Designing a nanobody against a DinB-like protein

A proline, set in a helix among hydrophobic and acidic side chains, is the most distinctive residue of this site. It belongs to a DinB-like domain-containing protein from Bacillaceae, and the sequence shown may be one domain of that protein. The binder was a 124-residue nanobody. All structures and binding effects described here came from computation, and none from experiment.

Target: MNQQKETVIENCHHTLEWIENLHNISEEKWRKPIAKGKWTVAEVVGHFIYWDQYFINRIPEIIDESTLTQVDIESVNQEASRESKTKSKEEIFERFHQVREELIQLLQSLDDDLWDQEFHTNNGQYTLYGDLKRLINHDQHHIKQLEHVIY

Starting nanobody: QVQLVESGGGLVQAGGSLTLSCVASGRIFRLLANGWFRQAPGKEREFVAAISLIGGRTNYADSVKGRFTISRDDAKNTVYLQMNSLKPEETAVYYCAAVNSVDLGTPAEQYKYWGQGTQVTVSS

Co-folded model of the target and the binder:
Amino acid sequence: MNQQKETVIENCHHTLEWIENLHNISEEKWRKPIAKGKWTVAEVVGHFIYWDQYFINRIPEIIDESTLTQVDIESVNQEASRESKTKSKEEIFERFHQVREELIQLLQSLDDDLWDQEFHTNNGQYTLYGDLKRLINHDQHHIKQLEHVIY
Amino acid sequence: QVQLVESGGGLVQAGGSLTLSCVASGRIFRLLANGWFRQAPGKEREFVAAISLIGGRTNYADSVKGRFTISRDDAKNTVYLQMNSLKPEETAVYYCAAVNSVDLGTPAEQYKYWGQGTQVTVSS
């Protein structure tokens, strides 16, 4: 297996397992902002769901060298926040598990040689690892953020 | 480029069965969700069924639940629609389609790739 592919997939598994270990936190902790003016734990998990969907949609566009769909980050964050407030903890964890597993399966299905290629879209030049480092950094950032609240 | 080709349509008696196939080409096919849509003469194209990438989840129009089954075989780059207990009102051109989305309720206008369609005729 390609080393870059393996790195991304291992990160995705780690994040999935780490977040799911939070399932038993109290509803009070789940709904409390992680600091004054910040997201709740629920909103952070909801945010993972929307960013996983973003990458699932984006990867085929990169490989096909098509025009990349533009995403308004603020709109994504607002929708994640809104959905986290209307759904139960169980529903949000179930959705996160489902979407992250689909992302992992998509990544596993990629031929190893794709990770050595440069892709040329109308928006610029991309490699899979170069783009997916944003997912790794995003996951690590939010895990560290949650560690300060949980522990 | 993804290219989609449907087959398996034809004439069938009411209460009968057909299996439609959608064979795909292109290097991203397995990374896409797939759907079947149909269009009767003089009507809007309507959703029939969808299946997620890797084949884990399915969605069906209420009118076909329990009678139709969507499946995929990624080794053959093929999506299937098994249609049982067919009704005359299901006479239509059936289209295979694909989209890069986890949302199995994605509307037809957001699907990116379409086949040319296969005619299904259900006689009374």

Residues are numbered sequentially along each chain, without an antibody numbering scheme. In the starting model, the nanobody's CDR1 loop lay against that proline, target P60, while CDR2 faced the helix carrying target Q98 and E102, and CDR3 reached target N57 and E61. Each step made substitutions in the best nanobody so far, the incumbent, and was compared with it.

Step 1. With I28F in CDR1, the modelled interface deteriorated sharply. Binder I28 had packed against target P60, I63 and D64, whereas the phenylalanine variant could not be placed with confidence. Both side chains are hydrophobic, so the size or shape of the ring was the likely difficulty.

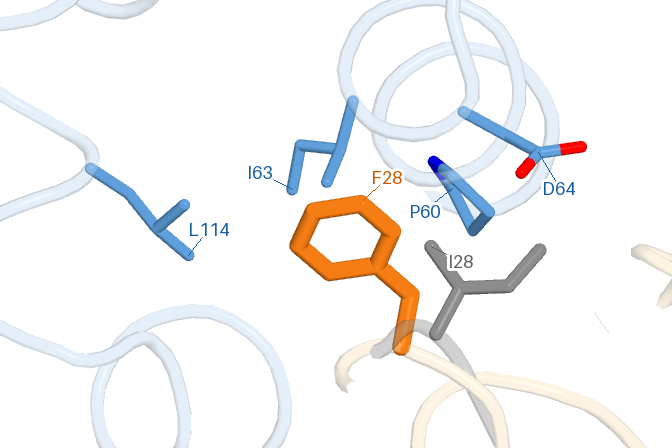
I28F beside target P60, I63, D64 and L114, with the old side chain gray, the new one orange and target residues blue. These views use one predicted model apiece and draw its polar contacts as dashes; a bond that most other predictions lack is treated as absent in the text.

Step 2. N100Y, in CDR3, underperformed in silico. The asparagine had rested on target N57 and P60, hydrogen bonding to the N57 backbone and to E61. No reliable pose emerged with tyrosine, which may be too bulky this close to the target helix.

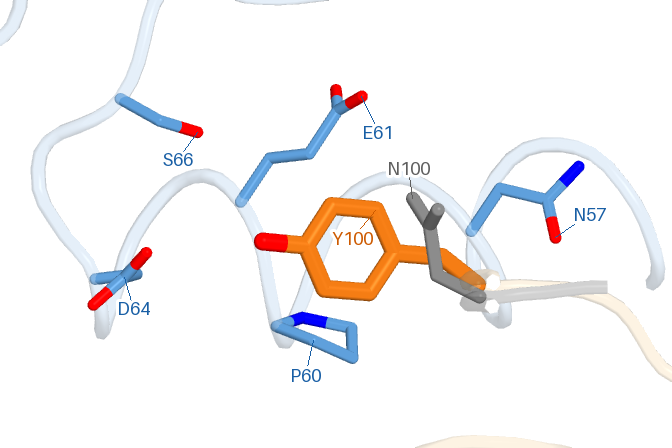
N100Y with target N57, P60, E61, D64 and S66.

Step 3. The CDR1 substitution R30D fell far behind the incumbent in silico. Binder R30 had formed a salt bridge with target D111 and a hydrogen bond to the backbone of S109. The variant's position on the target was uncertain, but a short, negative aspartate would be expected to lose both interactions and might repel D111.

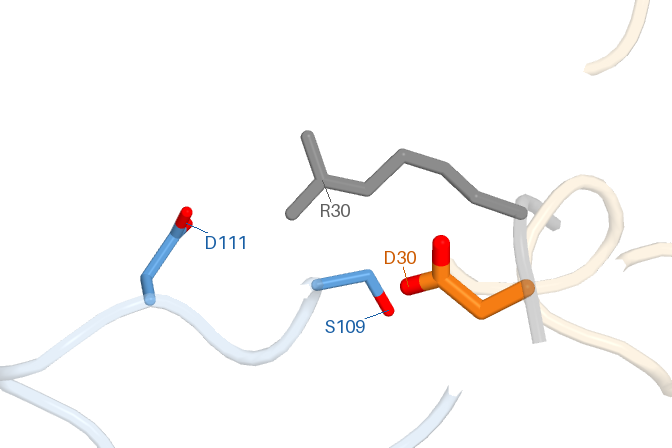
R30D laid onto the incumbent's pose, near target S109 and D111.

Step 4. L31V, also in CDR1, caused a large deterioration of the modelled interface. The leucine had sat on a hydrophobic patch made of target P60, L106 and L110. Valine gave no dependable pose; being shorter and branched nearer the backbone, it probably could not cover the same patch.

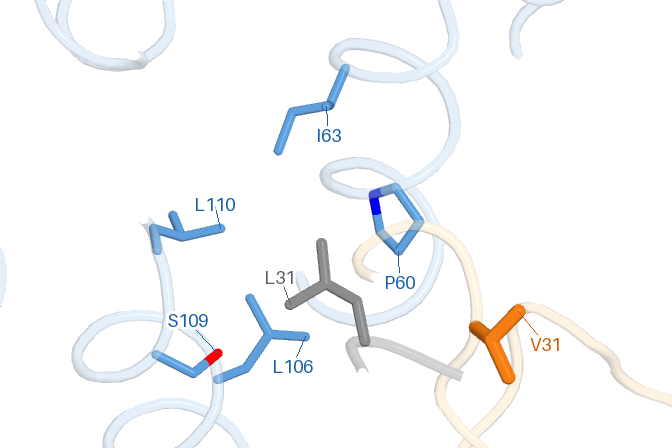
L31V superimposed on the incumbent's pose, with target P60, I63, L106, S109 and L110.

Step 5. R30F underperformed by a wide margin in silico, and its binding geometry remained unresolved. Phenylalanine offers neither a charge for target D111 nor a side-chain donor for the S109 backbone. Since it is neutral, repulsion alone could not account for the losses at this position.

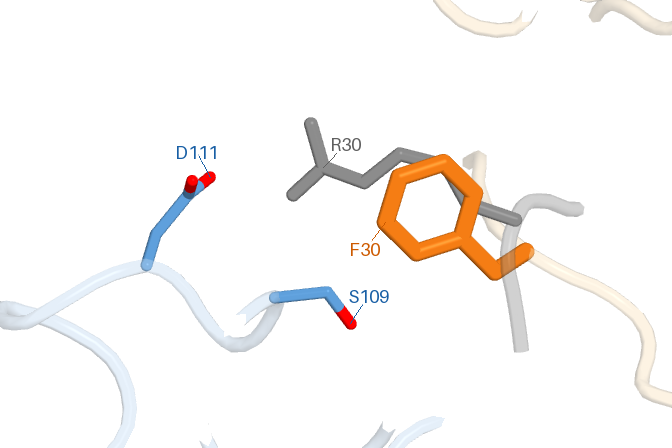
R30F placed on the incumbent's pose, beside target S109 and D111.

Step 6. The modelled interface deteriorated with R57T in CDR2. Binder R57 had packed on target Q98 and made a salt bridge with E102, though it also lay near the like charge of R95. Threonine hardly reached Q98 or E102. Elsewhere, binder I28 lost its packing on target P60, and binder R30 its salt bridge to D111. Relief from the nearby positive charge apparently did not repay these losses.

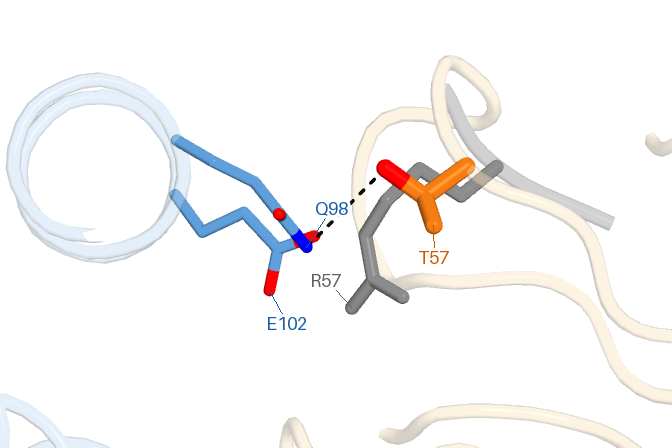
R57T with target Q98 and E102.

Step 7. R57I also trailed the incumbent in silico. No trustworthy pose was found, so its contacts are unknown. Isoleucine offers more hydrophobic surface than threonine but likewise cannot pair with target E102, a plausible shared cause.

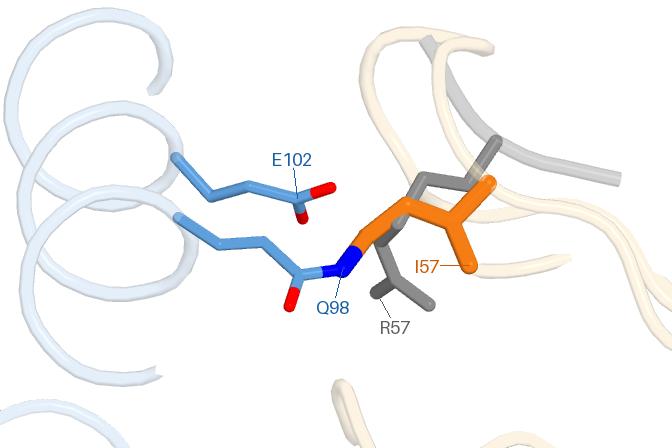
R57I with target Q98 and E102.

Step 8. Under R30L, the modelled interface deteriorated severely, again without a well-defined pose. Acidic, aromatic and aliphatic replacements had now all fared poorly, suggesting that arginine's charge and hydrogen bonding toward target D111 and S109 mattered. The starting design remained the incumbent.

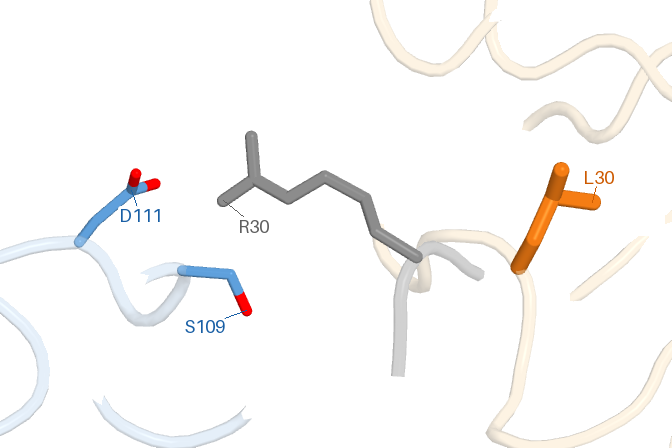
R30L overlaid on the incumbent's pose, near target S109 and D111.

Step 9. I54Q in CDR2 and Y113F in CDR3 together outperformed the incumbent in silico. Binder Q54 packed on target Q105, as the isoleucine had. Without the tyrosine hydroxyl, binder F113 lost the hydrogen bond to target D64 and only grazed it, and binder Q1 lost its backbone hydrogen bond to D64 too. Glutamine may suit its polar neighbour, but the contacts do not explain the gain, and neither substitution was tested alone. Both were carried forward.

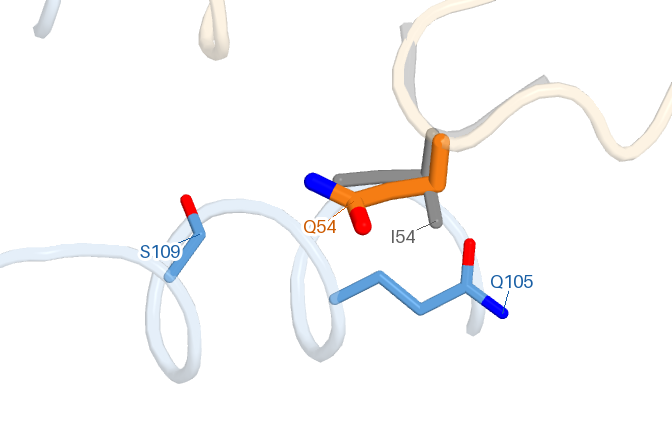
I54Q with target Q105 and S109.

Step 10. Combining S52D in CDR2 with K112R in CDR3 made the modelled interface deteriorate greatly. Binder S52 had only brushed target E102, while binder K112 had formed a salt bridge with target E61. The variant could not be positioned reliably. Aspartate might repel E102, and arginine keeps lysine's charge but changes its shape; their effects could not be separated.

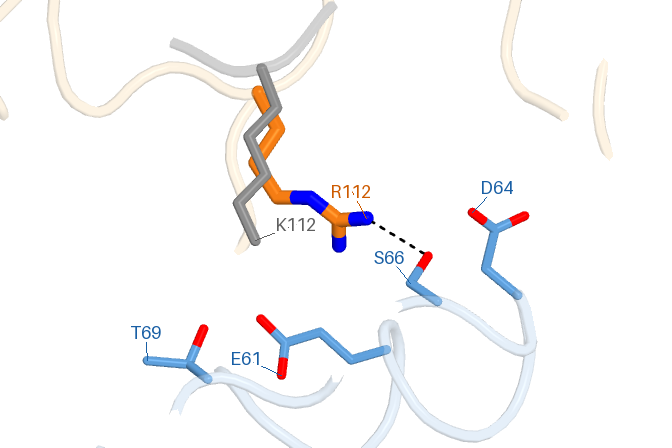
K112R with target E61, D64, S66 and T69.

Step 11. P107T, in CDR3, improved the modelled interface. Neither proline nor threonine made lasting contact with the target, yet other binder residues gained: V102 packed on target E102, D103 formed a salt bridge with target R95, and Q1 recovered its backbone hydrogen bond to target D64. Proline restricts the backbone, so its removal may have let the loop settle differently. This design became the incumbent.

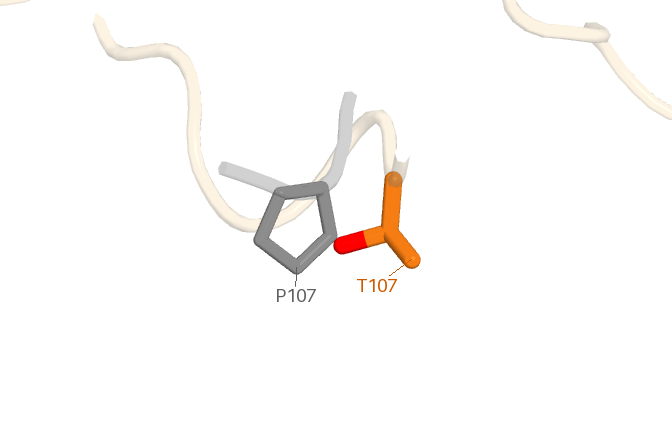
P107T, with no target residue close enough to be drawn.

Step 12. The CDR1 pair I28V and L31F underperformed in silico. Binder V28 still packed on target P60, I63 and D64, and binder F31 kept target P60, L106 and L110 while adding I63 and S109. Binder Q1, however, lost its backbone hydrogen bond to D64. Touching more residues need not mean fitting better, and the contacts did not reveal which substitution was responsible. Both were discarded.

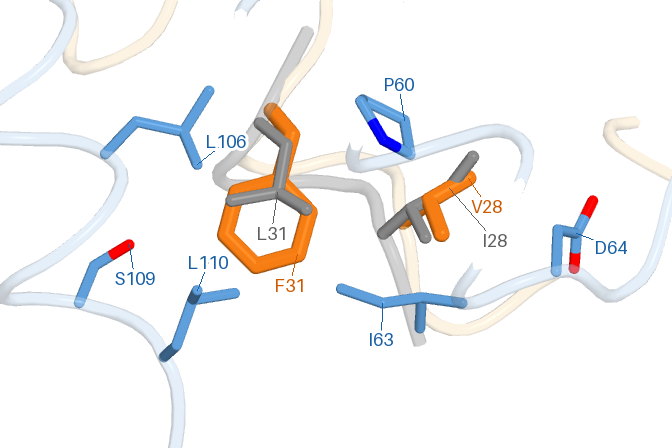
L31F and I28V with target P60, I63, D64, L106, S109 and L110.

Step 13. With R57Q, the design underperformed heavily in silico. Glutamine hydrogen bonded to target Q98, in place of arginine's packing there and its salt bridge to E102. Every replacement tried here removed the positive charge, which points to that salt bridge as the important feature.

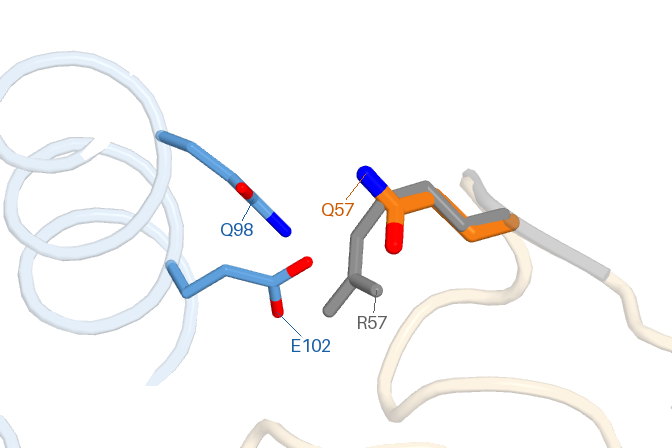
R57Q with target Q98 and E102.

Step 14. The modelled interface improved with N100G. In the incumbent, the asparagine had packed on target N57 and P60 and hydrogen bonded to the N57 backbone; glycine bonded to N57 through its own backbone. The binder's N-terminus also rearranged: Q1 traded its backbone bond to target D64 for packing on it and a hydrogen bond to the E65 backbone, while V2 made a backbone bond to D64. Binder L53 and R57 stopped packing on target L106 and Q98, respectively. Taken with the tyrosine result, this suggests that little bulk suits position 100. The glycine was kept.

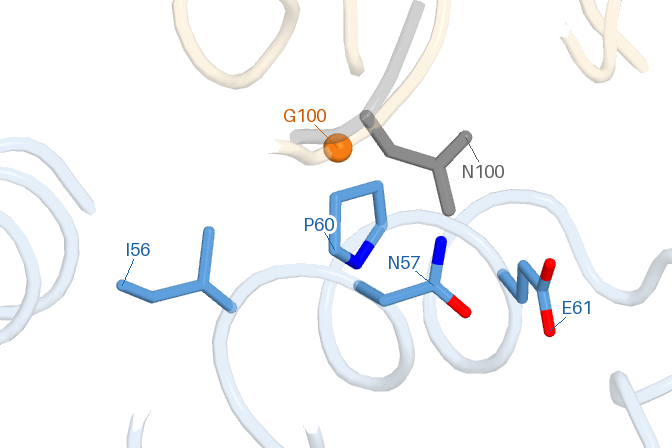
N100G with target I56, N57, P60 and E61.

Step 15. I28W lagged far behind the incumbent in silico. Tryptophan retained isoleucine's packing on target I63 but lost P60 and D64. Binder Q1 lost its contacts with target D64 and E65, and binder R27 its hydrogen bond to target Q117. As with phenylalanine, an aromatic ring seemed too large for this spot.

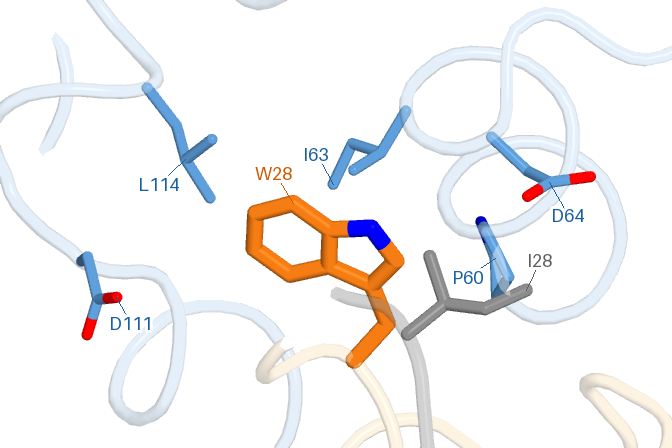
I28W with target P60, I63, D64, D111 and L114.

The best design overall was the incumbent from step 14, carrying I54Q, N100G, P107T and Y113F. It outperformed the starting nanobody by a large margin in silico, and its interface was predicted with confidence.

Final nanobody: QVQLVESGGGLVQAGGSLTLSCVASGRIFRLLANGWFRQAPGKEREFVAAISLQGGRTNYADSVKGRFTISRDDAKNTVYLQMNSLKPEETAVYYCAAVGSVDLGTTAEQYKFWGQGTQVTVSS

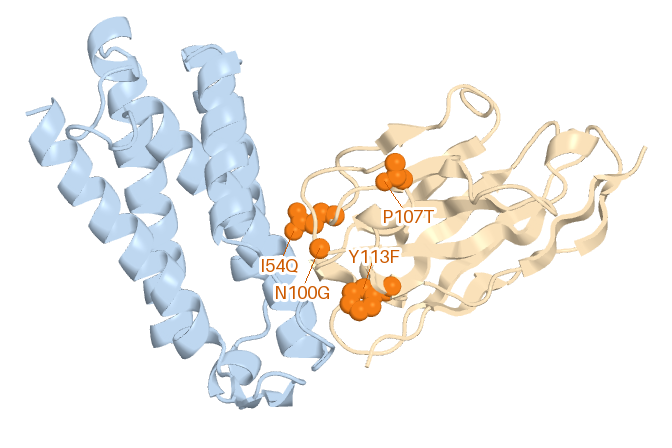
The whole final complex, with the target pale blue, the binder pale orange and side chains that differ from the start as orange spheres.

For this target, the predictions favor an aliphatic CDR1 patch centred on target P60. Binder I28 covered P60, I63 and D64, binder L31 covered P60, L106 and L110, and binder L32, which was never varied, also rested on P60. Around this patch they favor complementary charges: binder R30 with target D111, binder R57 with target E102, binder K112 with target E61, and binder D103 with target R95. The arginines had the most direct support, since K112 was changed only in a pair and D103 not at all.

In CDR3, the predictions favor glycine at 100, bonding to target N57 through its backbone, and threonine over proline at 107. Q54 and F113 were favored as a pair. They argue against aromatic rings at binder 28 or 100, shortening L31 to valine, and removing the positive charge at 30 or 57, as well as the combinations S52D with K112R and I28V with L31F.